User: Which surface of the target does this binder cover? The target is the ribonuclease VapC from Thermoproteaceae, and the design is a 94-residue minibinder.

Target: MTCFVLDASAFIHGRDLRIFQGELYTTREVVEELRDPRAQAAVEVLGVRVEEVDERKVRELVKRFTGLSPADASALALALERGCVLVTDDGRLAAAARRLGVRVEGVFYRGRRPDR

Starting design: SDEEEIAAFFRRLGREGGFSREELGLLIDAVMLNREMLRKGDVTHREVARGAKRIDTNEEYIEFLVANADDPALKRRGEELLRALRAAKRRRAQ

In silico complex, binder last:
Amino acid sequence: MTCFVLDASAFIHGRDLRIFQGELYTTREVVEELRDPRAQAAVEVLGVRVEEVDERKVRELVKRFTGLSPADASALALALERGCVLVTDDGRLAAAARRLGVRVEGVFYRGRRPDR
Amino acid sequence: SDEEEIAAFFRRLGREGGFSREELGLLIDAVMLNREMLRKGDVTHREVARGAKRIDTNEEYIEFLVANADDPALKRRGEELLRALRAAKRRRAQ
């Protein structure tokens, strides 16, 4: 069964996460980064499992990839550990994931926001 | 704990198959209303956990929220959610 790791961007901009048919995961670090009460409620309702990740791996990824937050790195670490698809609209996180061989999908799959 | 039971309850309601994207959004809005009712003291975590044991559907859940809202603004939000849910269920049914 396919699994997906959701970063913070997946909760803020994408309302129809049920298009990702499989097990939905995120990390404690991602949940702590969510400020929006609606996004926090969506975690519960959508049955997103909040998982722990190895802090050493998170620190390694933050050092390796300039500009990744600990939350971004935690999502990437979990996707690596579990062999899951990483769901993100963040271009830097997506690029880091692809360099490590992690499959990436966007929440709004047809389009990305241009860099500004 | 009562908080853990409530979280499991929300996940159970979310797992119910067959409802539309509109109904899912209404469930999320109902959970937000529930959290505000907890913060304002209209209900306690214990009362929600006890109520959850008798609630099987999203409609029953929102009815529970309406019945337990003391703040008039929160009660109105619950009533609006209930009307919206019933309308969405009719649109999904043929």

Expert: It covers a helical patch where the target's Ala41, Ala42, Val45 and Leu46 form a nonpolar floor, bordered by the charged Asp16, Arg18, Arg38 and Glu44. The binder's second helix lays Leu24, Leu27, Ile28 and Val31 on that floor, while its first helix reaches the target's Glu44 and Gly47. All structures here are computed, and each swap's effect is inferred from a prediction rather than measured.

User: With the start as the working design, what comes of swapping arginine 21 to tyrosine and arginine 35 to valine?

Expert: The pair is predicted to be harmful. These arginines sit toward opposite ends of the binder's second helix, Arg21 against the target's Asp16 and Arg35 against its Ala41. The variant loses two positive charges and cannot be placed reliably, so its contacts do not show which swap matters.

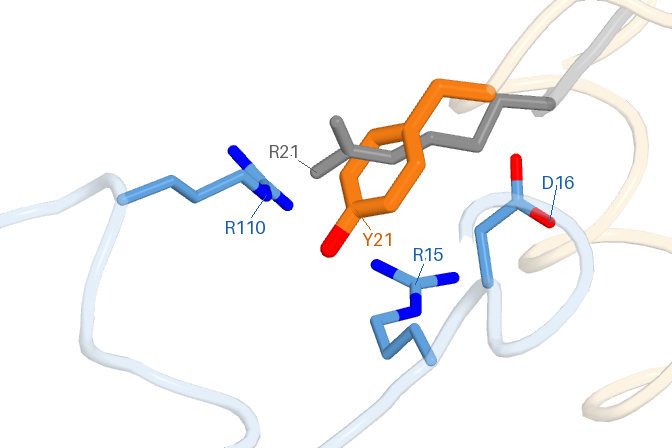
Arginine 21 to tyrosine near the target's Arg15, Asp16 and Arg110, with the old side chain gray, the new one orange and target residues blue. In every panel, a dashed line is a polar contact in that particular model; the text goes by what most predictions agree on, which may be fewer bonds.

User: What about leucine 24 to valine?

Expert: This is predicted to be very harmful. Leu24 reaches from the second helix to the target's Arg18 and Leu46. The variant's position is uncertain, but valine is a carbon shorter and may fall short of those partners.

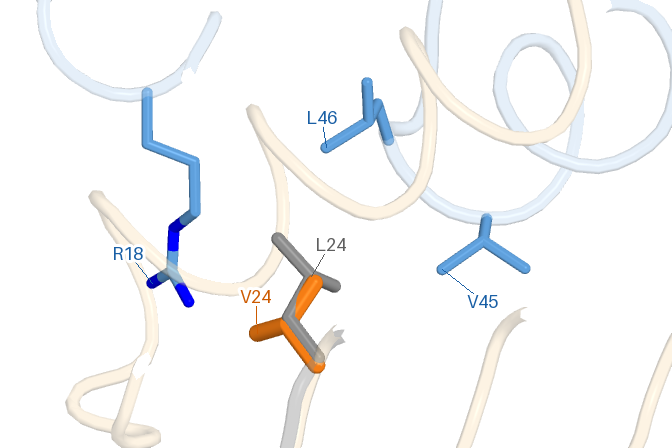
Leucine 24 to valine, overlaid on the earlier pose beside the target's Arg18, Val45 and Leu46.

User: And glycine 14 to phenylalanine with valine 31 to methionine?

Expert: Together they are predicted to be strongly harmful. The binder's Gly14, in the first helix, grazes the target's Val45, while Val31 rests on Ala41 and Val45. Both swaps add bulk and could crowd the floor, though no dependable arrangement emerges to confirm that.

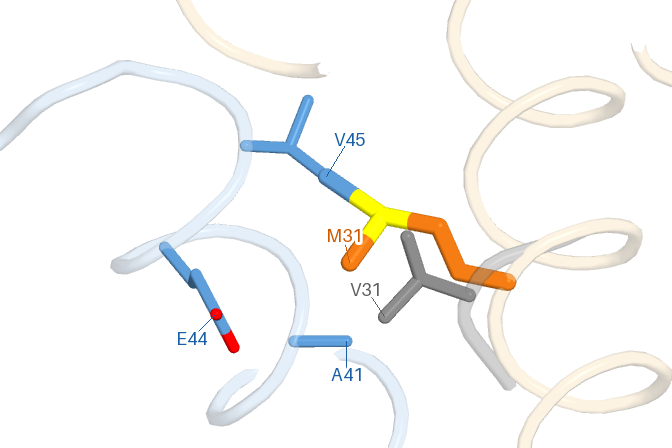
Valine 31 to methionine beside the target's Ala41, Glu44 and Val45.

User: How does arginine 35 to valine fare alone?

Expert: On its own it is predicted to be harmful, so it could account for the earlier loss alongside Tyr21. Arginine lies against the target's Ala41, but the modelled complex is too uncertain to say what valine touches.

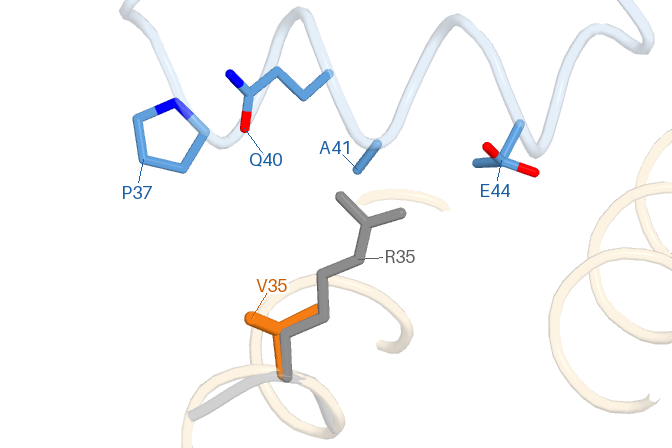
Arginine 35 to valine, overlaid on the earlier pose near the target's Pro37, Gln40, Ala41 and Glu44.

User: And arginine 35 to isoleucine?

Expert: Isoleucine, too, is predicted to be harmful. It offers the target's Ala41 one more carbon than valine does, yet the binder again has no trustworthy placement. A little more nonpolar surface apparently does not replace arginine in this design.

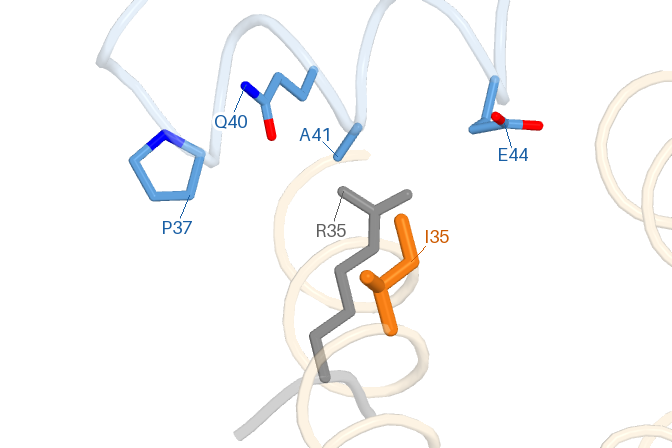
Arginine 35 to isoleucine near the target's Pro37, Gln40, Ala41 and Glu44.

User: What does isoleucine 28 to phenylalanine do?

Expert: That swap is predicted to be very harmful. Ile28 sits at the heart of the interface, against the target's Arg38, Ala42 and Val45. A rigid aromatic ring may fit that space poorly, although the variant's own contacts are unresolved.

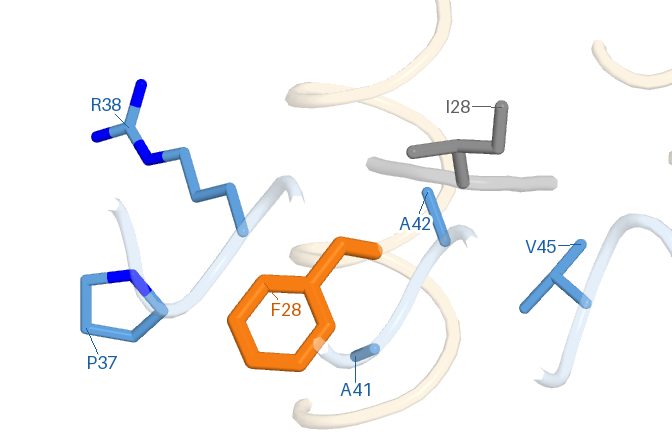
Isoleucine 28 to phenylalanine among the target's Arg38, Ala41, Ala42 and Val45.

User: What about phenylalanine 19 to leucine with methionine 32 to alanine?

Expert: This variant is predicted to be very helpful, and it becomes the working design. In the loop between the binder's first two helices, Phe19 only brushes the target's Arg18, whereas Leu19 makes a backbone hydrogen bond to it. On the second helix, Met32 leans on the target's Arg38, while Ala32 just skims Pro37, Arg38 and Ala41. Smaller side chains may let the binder settle better, but neither swap can be credited alone.

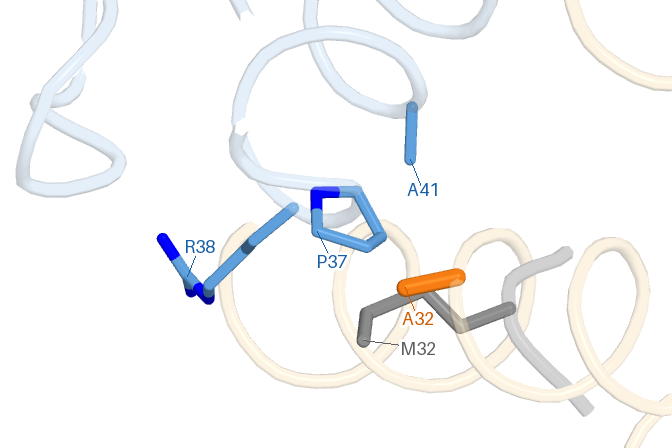
Methionine 32 to alanine beside the target's Pro37, Arg38 and Ala41.

User: From there, what happens with arginine 35 to leucine?

Expert: It is predicted to be harmful. In the working design, Arg35 now hydrogen-bonds to the target's Gln40 and forms a salt bridge with Glu44, besides touching Ala41. Leucine lies against Gln40 and Ala41 but can make neither polar link. Elsewhere, Ala32 gains contact with the target's Pro37, while Leu24 leaves its Leu46 and Gly25 loses a backbone hydrogen bond to its Arg38. The cost may therefore be spread along the helix.

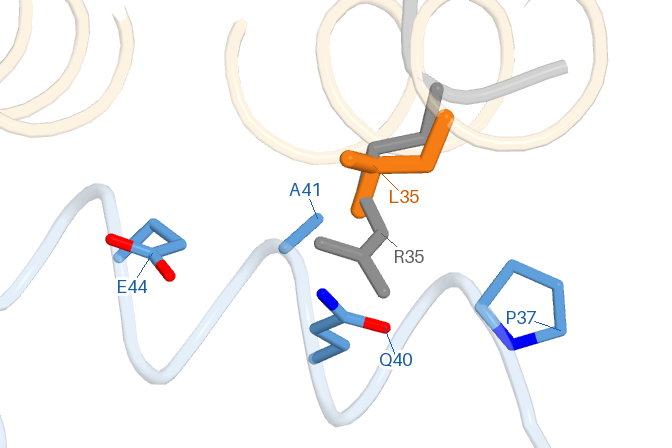
Arginine 35 to leucine near the target's Pro37, Gln40, Ala41 and Glu44.

User: And leucine 24 to glutamate?

Expert: Glutamate here is predicted to be harmful. It keeps leucine's contacts with the target's Arg18 and Leu46 and adds a salt bridge to Arg18, while Ile28 and Ala32 pick up the target's Leu46 and Pro37. However, the binder loses the backbone hydrogen bonds from Leu19 and Gly25, and Arg11 parts from the target's Gly47. Those losses, or the cost of holding a charge beside nonpolar Leu46, may outweigh the new ion pair.

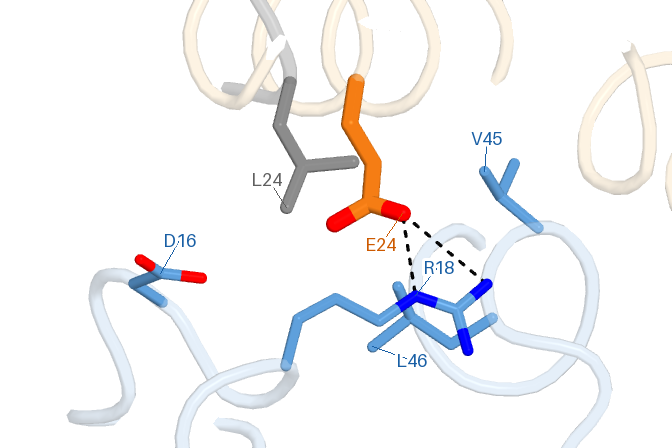
Leucine 24 to glutamate beside the target's Asp16, Arg18, Val45 and Leu46.

User: How about isoleucine 28 to valine?

Expert: Small as the swap is, it is predicted to be very harmful. Both side chains meet the target's Arg38, Ala41, Ala42 and Val45, so the contacts do not explain the drop. Perhaps the missing carbon leaves the center less snugly filled.

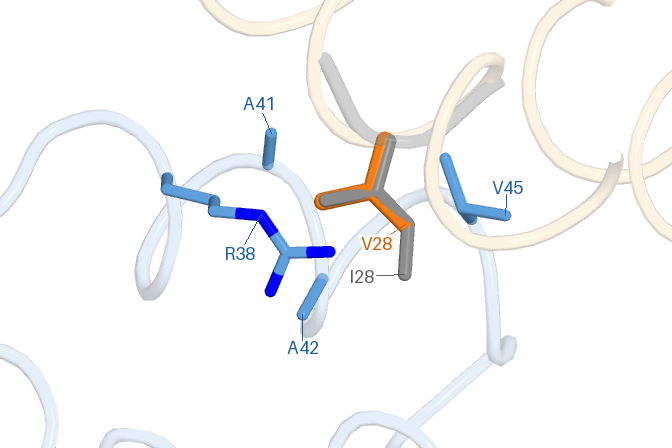
Isoleucine 28 to valine among the target's Arg38, Ala41, Ala42 and Val45.

User: What of leucine 19 to serine with valine 31 to isoleucine?

Expert: The combination is predicted to be highly harmful. With no reliable placement, it is unclear what becomes of the loop's hydrogen bond to the target's Arg18, or of position 31's fit against Ala41 and Val45. Both variants that enlarge Val31 fare badly, which hints at limited room, but each carries another swap.

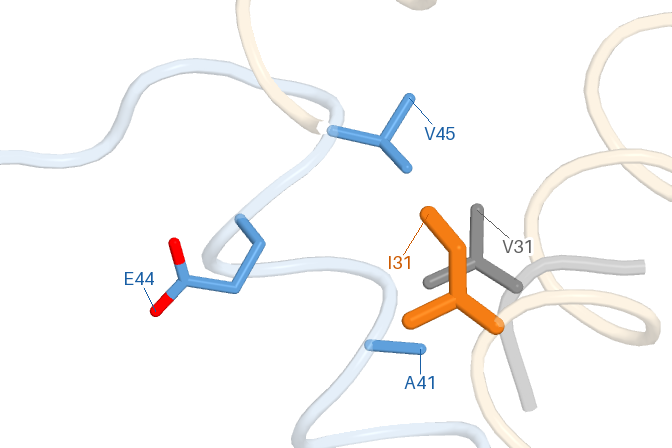
Valine 31 to isoleucine beside the target's Ala41, Glu44 and Val45.

User: And serine 20 to asparagine with isoleucine 28 to leucine?

Expert: These are also predicted to be very harmful. Loop position 20 stays in faint contact with the target's Arg18, and Leu28 keeps isoleucine's partners. Yet the binder shifts, and Gly25 loses its backbone hydrogen bond to the target's Arg38. Leucine's different branching may reseat the helix, though Asn20 could contribute.

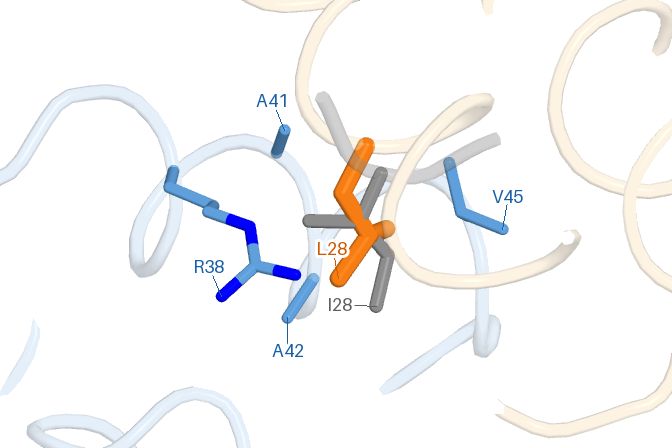
Isoleucine 28 to leucine among the target's Arg38, Ala41, Ala42 and Val45.

User: What about phenylalanine 10 to tyrosine with arginine 35 to methionine?

Expert: The pair is predicted to be harmless but brings no gain, so the working design stands. Either ring at position 10, in the first helix, rests on the target's Glu44. Met35 gives up arginine's polar links but lies along the target's Gln40, Ala41 and Glu44, which may compensate.

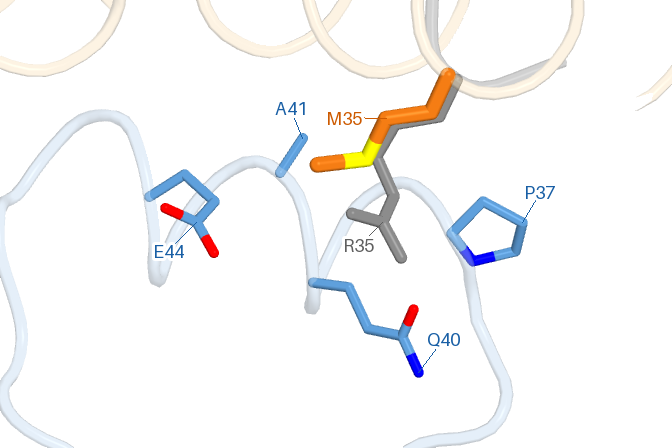
Arginine 35 to methionine near the target's Pro37, Gln40, Ala41 and Glu44.

User: What does lysine 53 to glutamate do?

Expert: Reversing this charge is predicted to be harmful. Position 53 lies in the binder's third helix, and neither side chain holds a consistent contact with the target, so the interface offers no direct explanation.

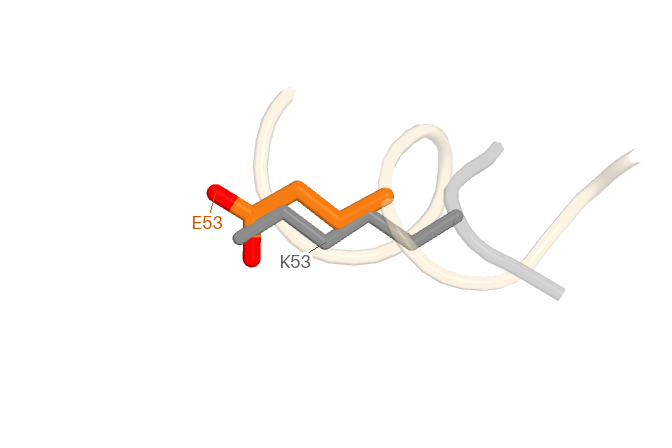
Lysine 53 to glutamate, with no target residue close enough to draw.

User: And serine 20 to aspartate with arginine 35 to leucine?

Expert: This variant is predicted to be harmless, about level with the working design, and is not kept. Leu35 again forfeits the polar links to the target's Gln40 and Glu44, and Ala32 gains its Pro37. Since Leu35 alone is unfavorable, Asp20 appears to offset it. Like serine, it hardly meets the target's Arg18, but opposite charges can attract across a gap.

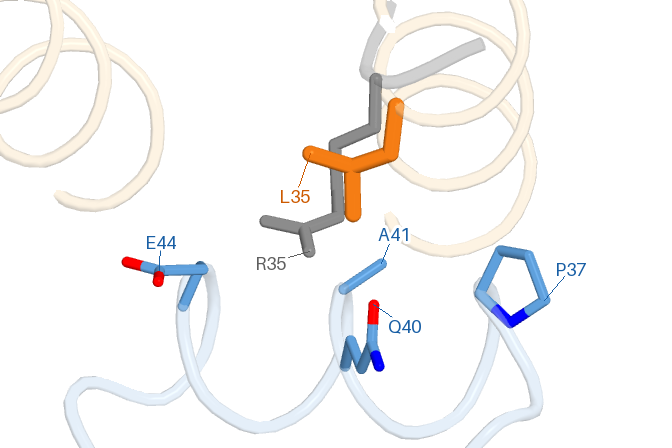
Arginine 35 to leucine beside the target's Pro37, Gln40, Ala41 and Glu44.

User: How about arginine 35 to threonine?

Expert: Threonine is predicted to be harmless, with no advantage, so Arg35 stays. The contacts with the target's Gln40, Ala41 and Glu44 fall away and nothing steady replaces them. Arginine's salt bridge thus seems dispensable in this design, and its loss cannot fully explain leucine's result.

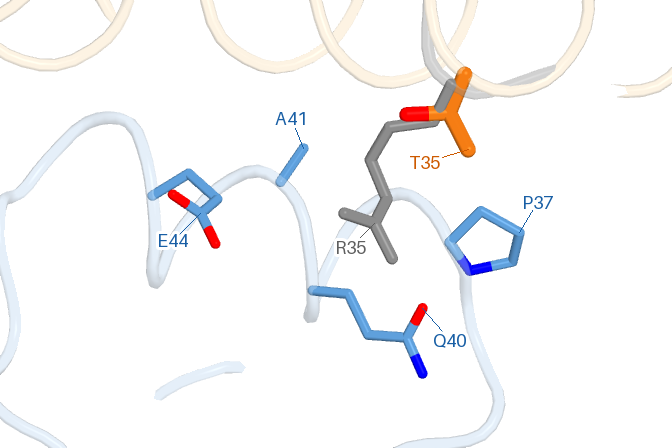
Arginine 35 to threonine near the target's Pro37, Gln40, Ala41 and Glu44.

User: What about alanine 32 to valine?

Expert: This swap is predicted to be helpful and joins the working design. Where alanine only skims the surface, valine sits against the target's Pro37 and Arg38, although Ile28 loses touch with its Ala41. A compact nonpolar group probably fills space that alanine leaves open.

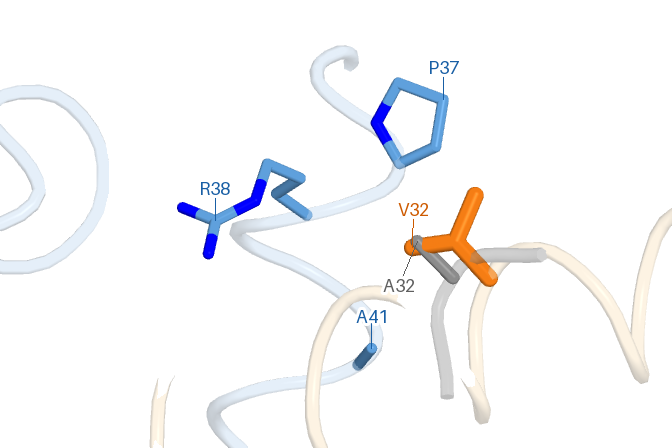
Alanine 32 to valine beside the target's Pro37, Arg38 and Ala41.

User: And glycine 14 to isoleucine with isoleucine 28 to lysine?

Expert: Together they are predicted to be severely harmful. One adds bulk where the binder's glycine grazes the target's Val45, and the other puts a charge where Ile28 meets Arg38, Ala42 and Val45. Burying lysine near an arginine is plausibly costly, but the variant has no clear placement and the swaps cannot be separated.

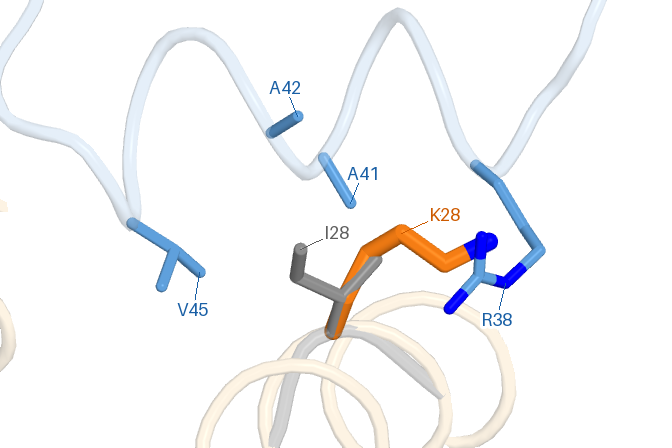
Isoleucine 28 to lysine, overlaid on the earlier pose among the target's Arg38, Ala41, Ala42 and Val45.

User: What comes of phenylalanine 10 to histidine with arginine 21 to serine?

Expert: The pair is predicted to be helpful, and both enter the working design. His10 keeps a ring against the target's Glu44 and adds a hydrogen bond that phenylalanine's side chain cannot make. Ser21 likewise keeps contact with the target's Asp16 and gains a hydrogen bond to it. The binder's Ala7 now reaches Glu44 too. Hydrogen-bond donors seem to suit these acidic edges, though either swap might supply the benefit.

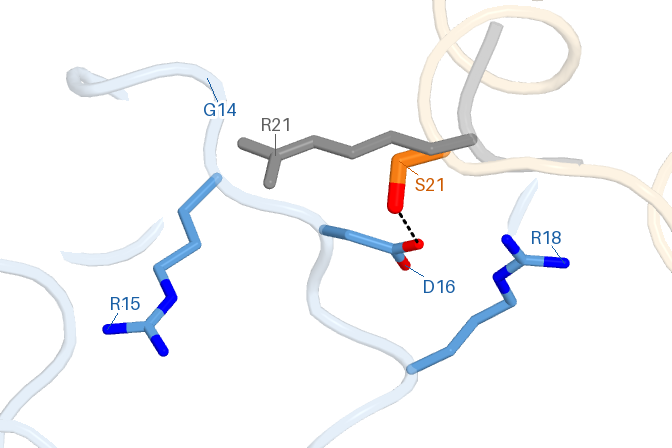
Arginine 21 to serine near the target's Arg15, Asp16 and Arg18.

User: Which design comes out best overall?

Expert: It is this working design, carrying His10, Leu19, Ser21 and Val32. Its interface is modelled with confidence and predicted to be far better than the start's.

Final design: SDEEEIAAFHRRLGREGGLSSEELGLLIDAVVLNREMLRKGDVTHREVARGAKRIDTNEEYIEFLVANADDPALKRRGEELLRALRAAKRRRAQ

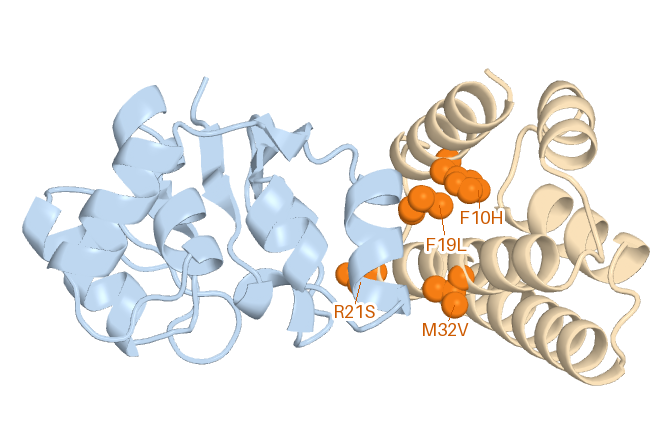
The whole final complex, with the target pale blue, the binder pale orange and side chains that differ from the start as orange spheres.

User: So what does this target want from a binder?

Expert: The predictions favor a closely fitted aliphatic face on the binder's second helix. Ile28 covers the target's Arg38, Ala42 and Val45, Leu24 spans its Arg18 and Leu46, and Leu27 and Val31 complete the cover of Val45. At position 32, valine is preferred to alanine against the target's Pro37 and Arg38.

Around that core, the favored design has polar partners for the charged border: His10 for the target's Glu44 and Ser21 for its Asp16, assessed only together. It also keeps backbone hydrogen bonds from Leu19 to the target's Arg18 and from Gly25 to its Arg38, plus an untested salt bridge from Asp29 to Arg38. Arginine suits position 35, although threonine matches it once Leu19 and Ala32 are present.

The predictions argue against reshaping Ile28, shortening or charging Leu24, making Lys53 acidic, or using valine, isoleucine or leucine as a lone swap at 35. Extra bulk at binder positions 14 and 31 also looks unfavorable, though that evidence comes only from paired swaps.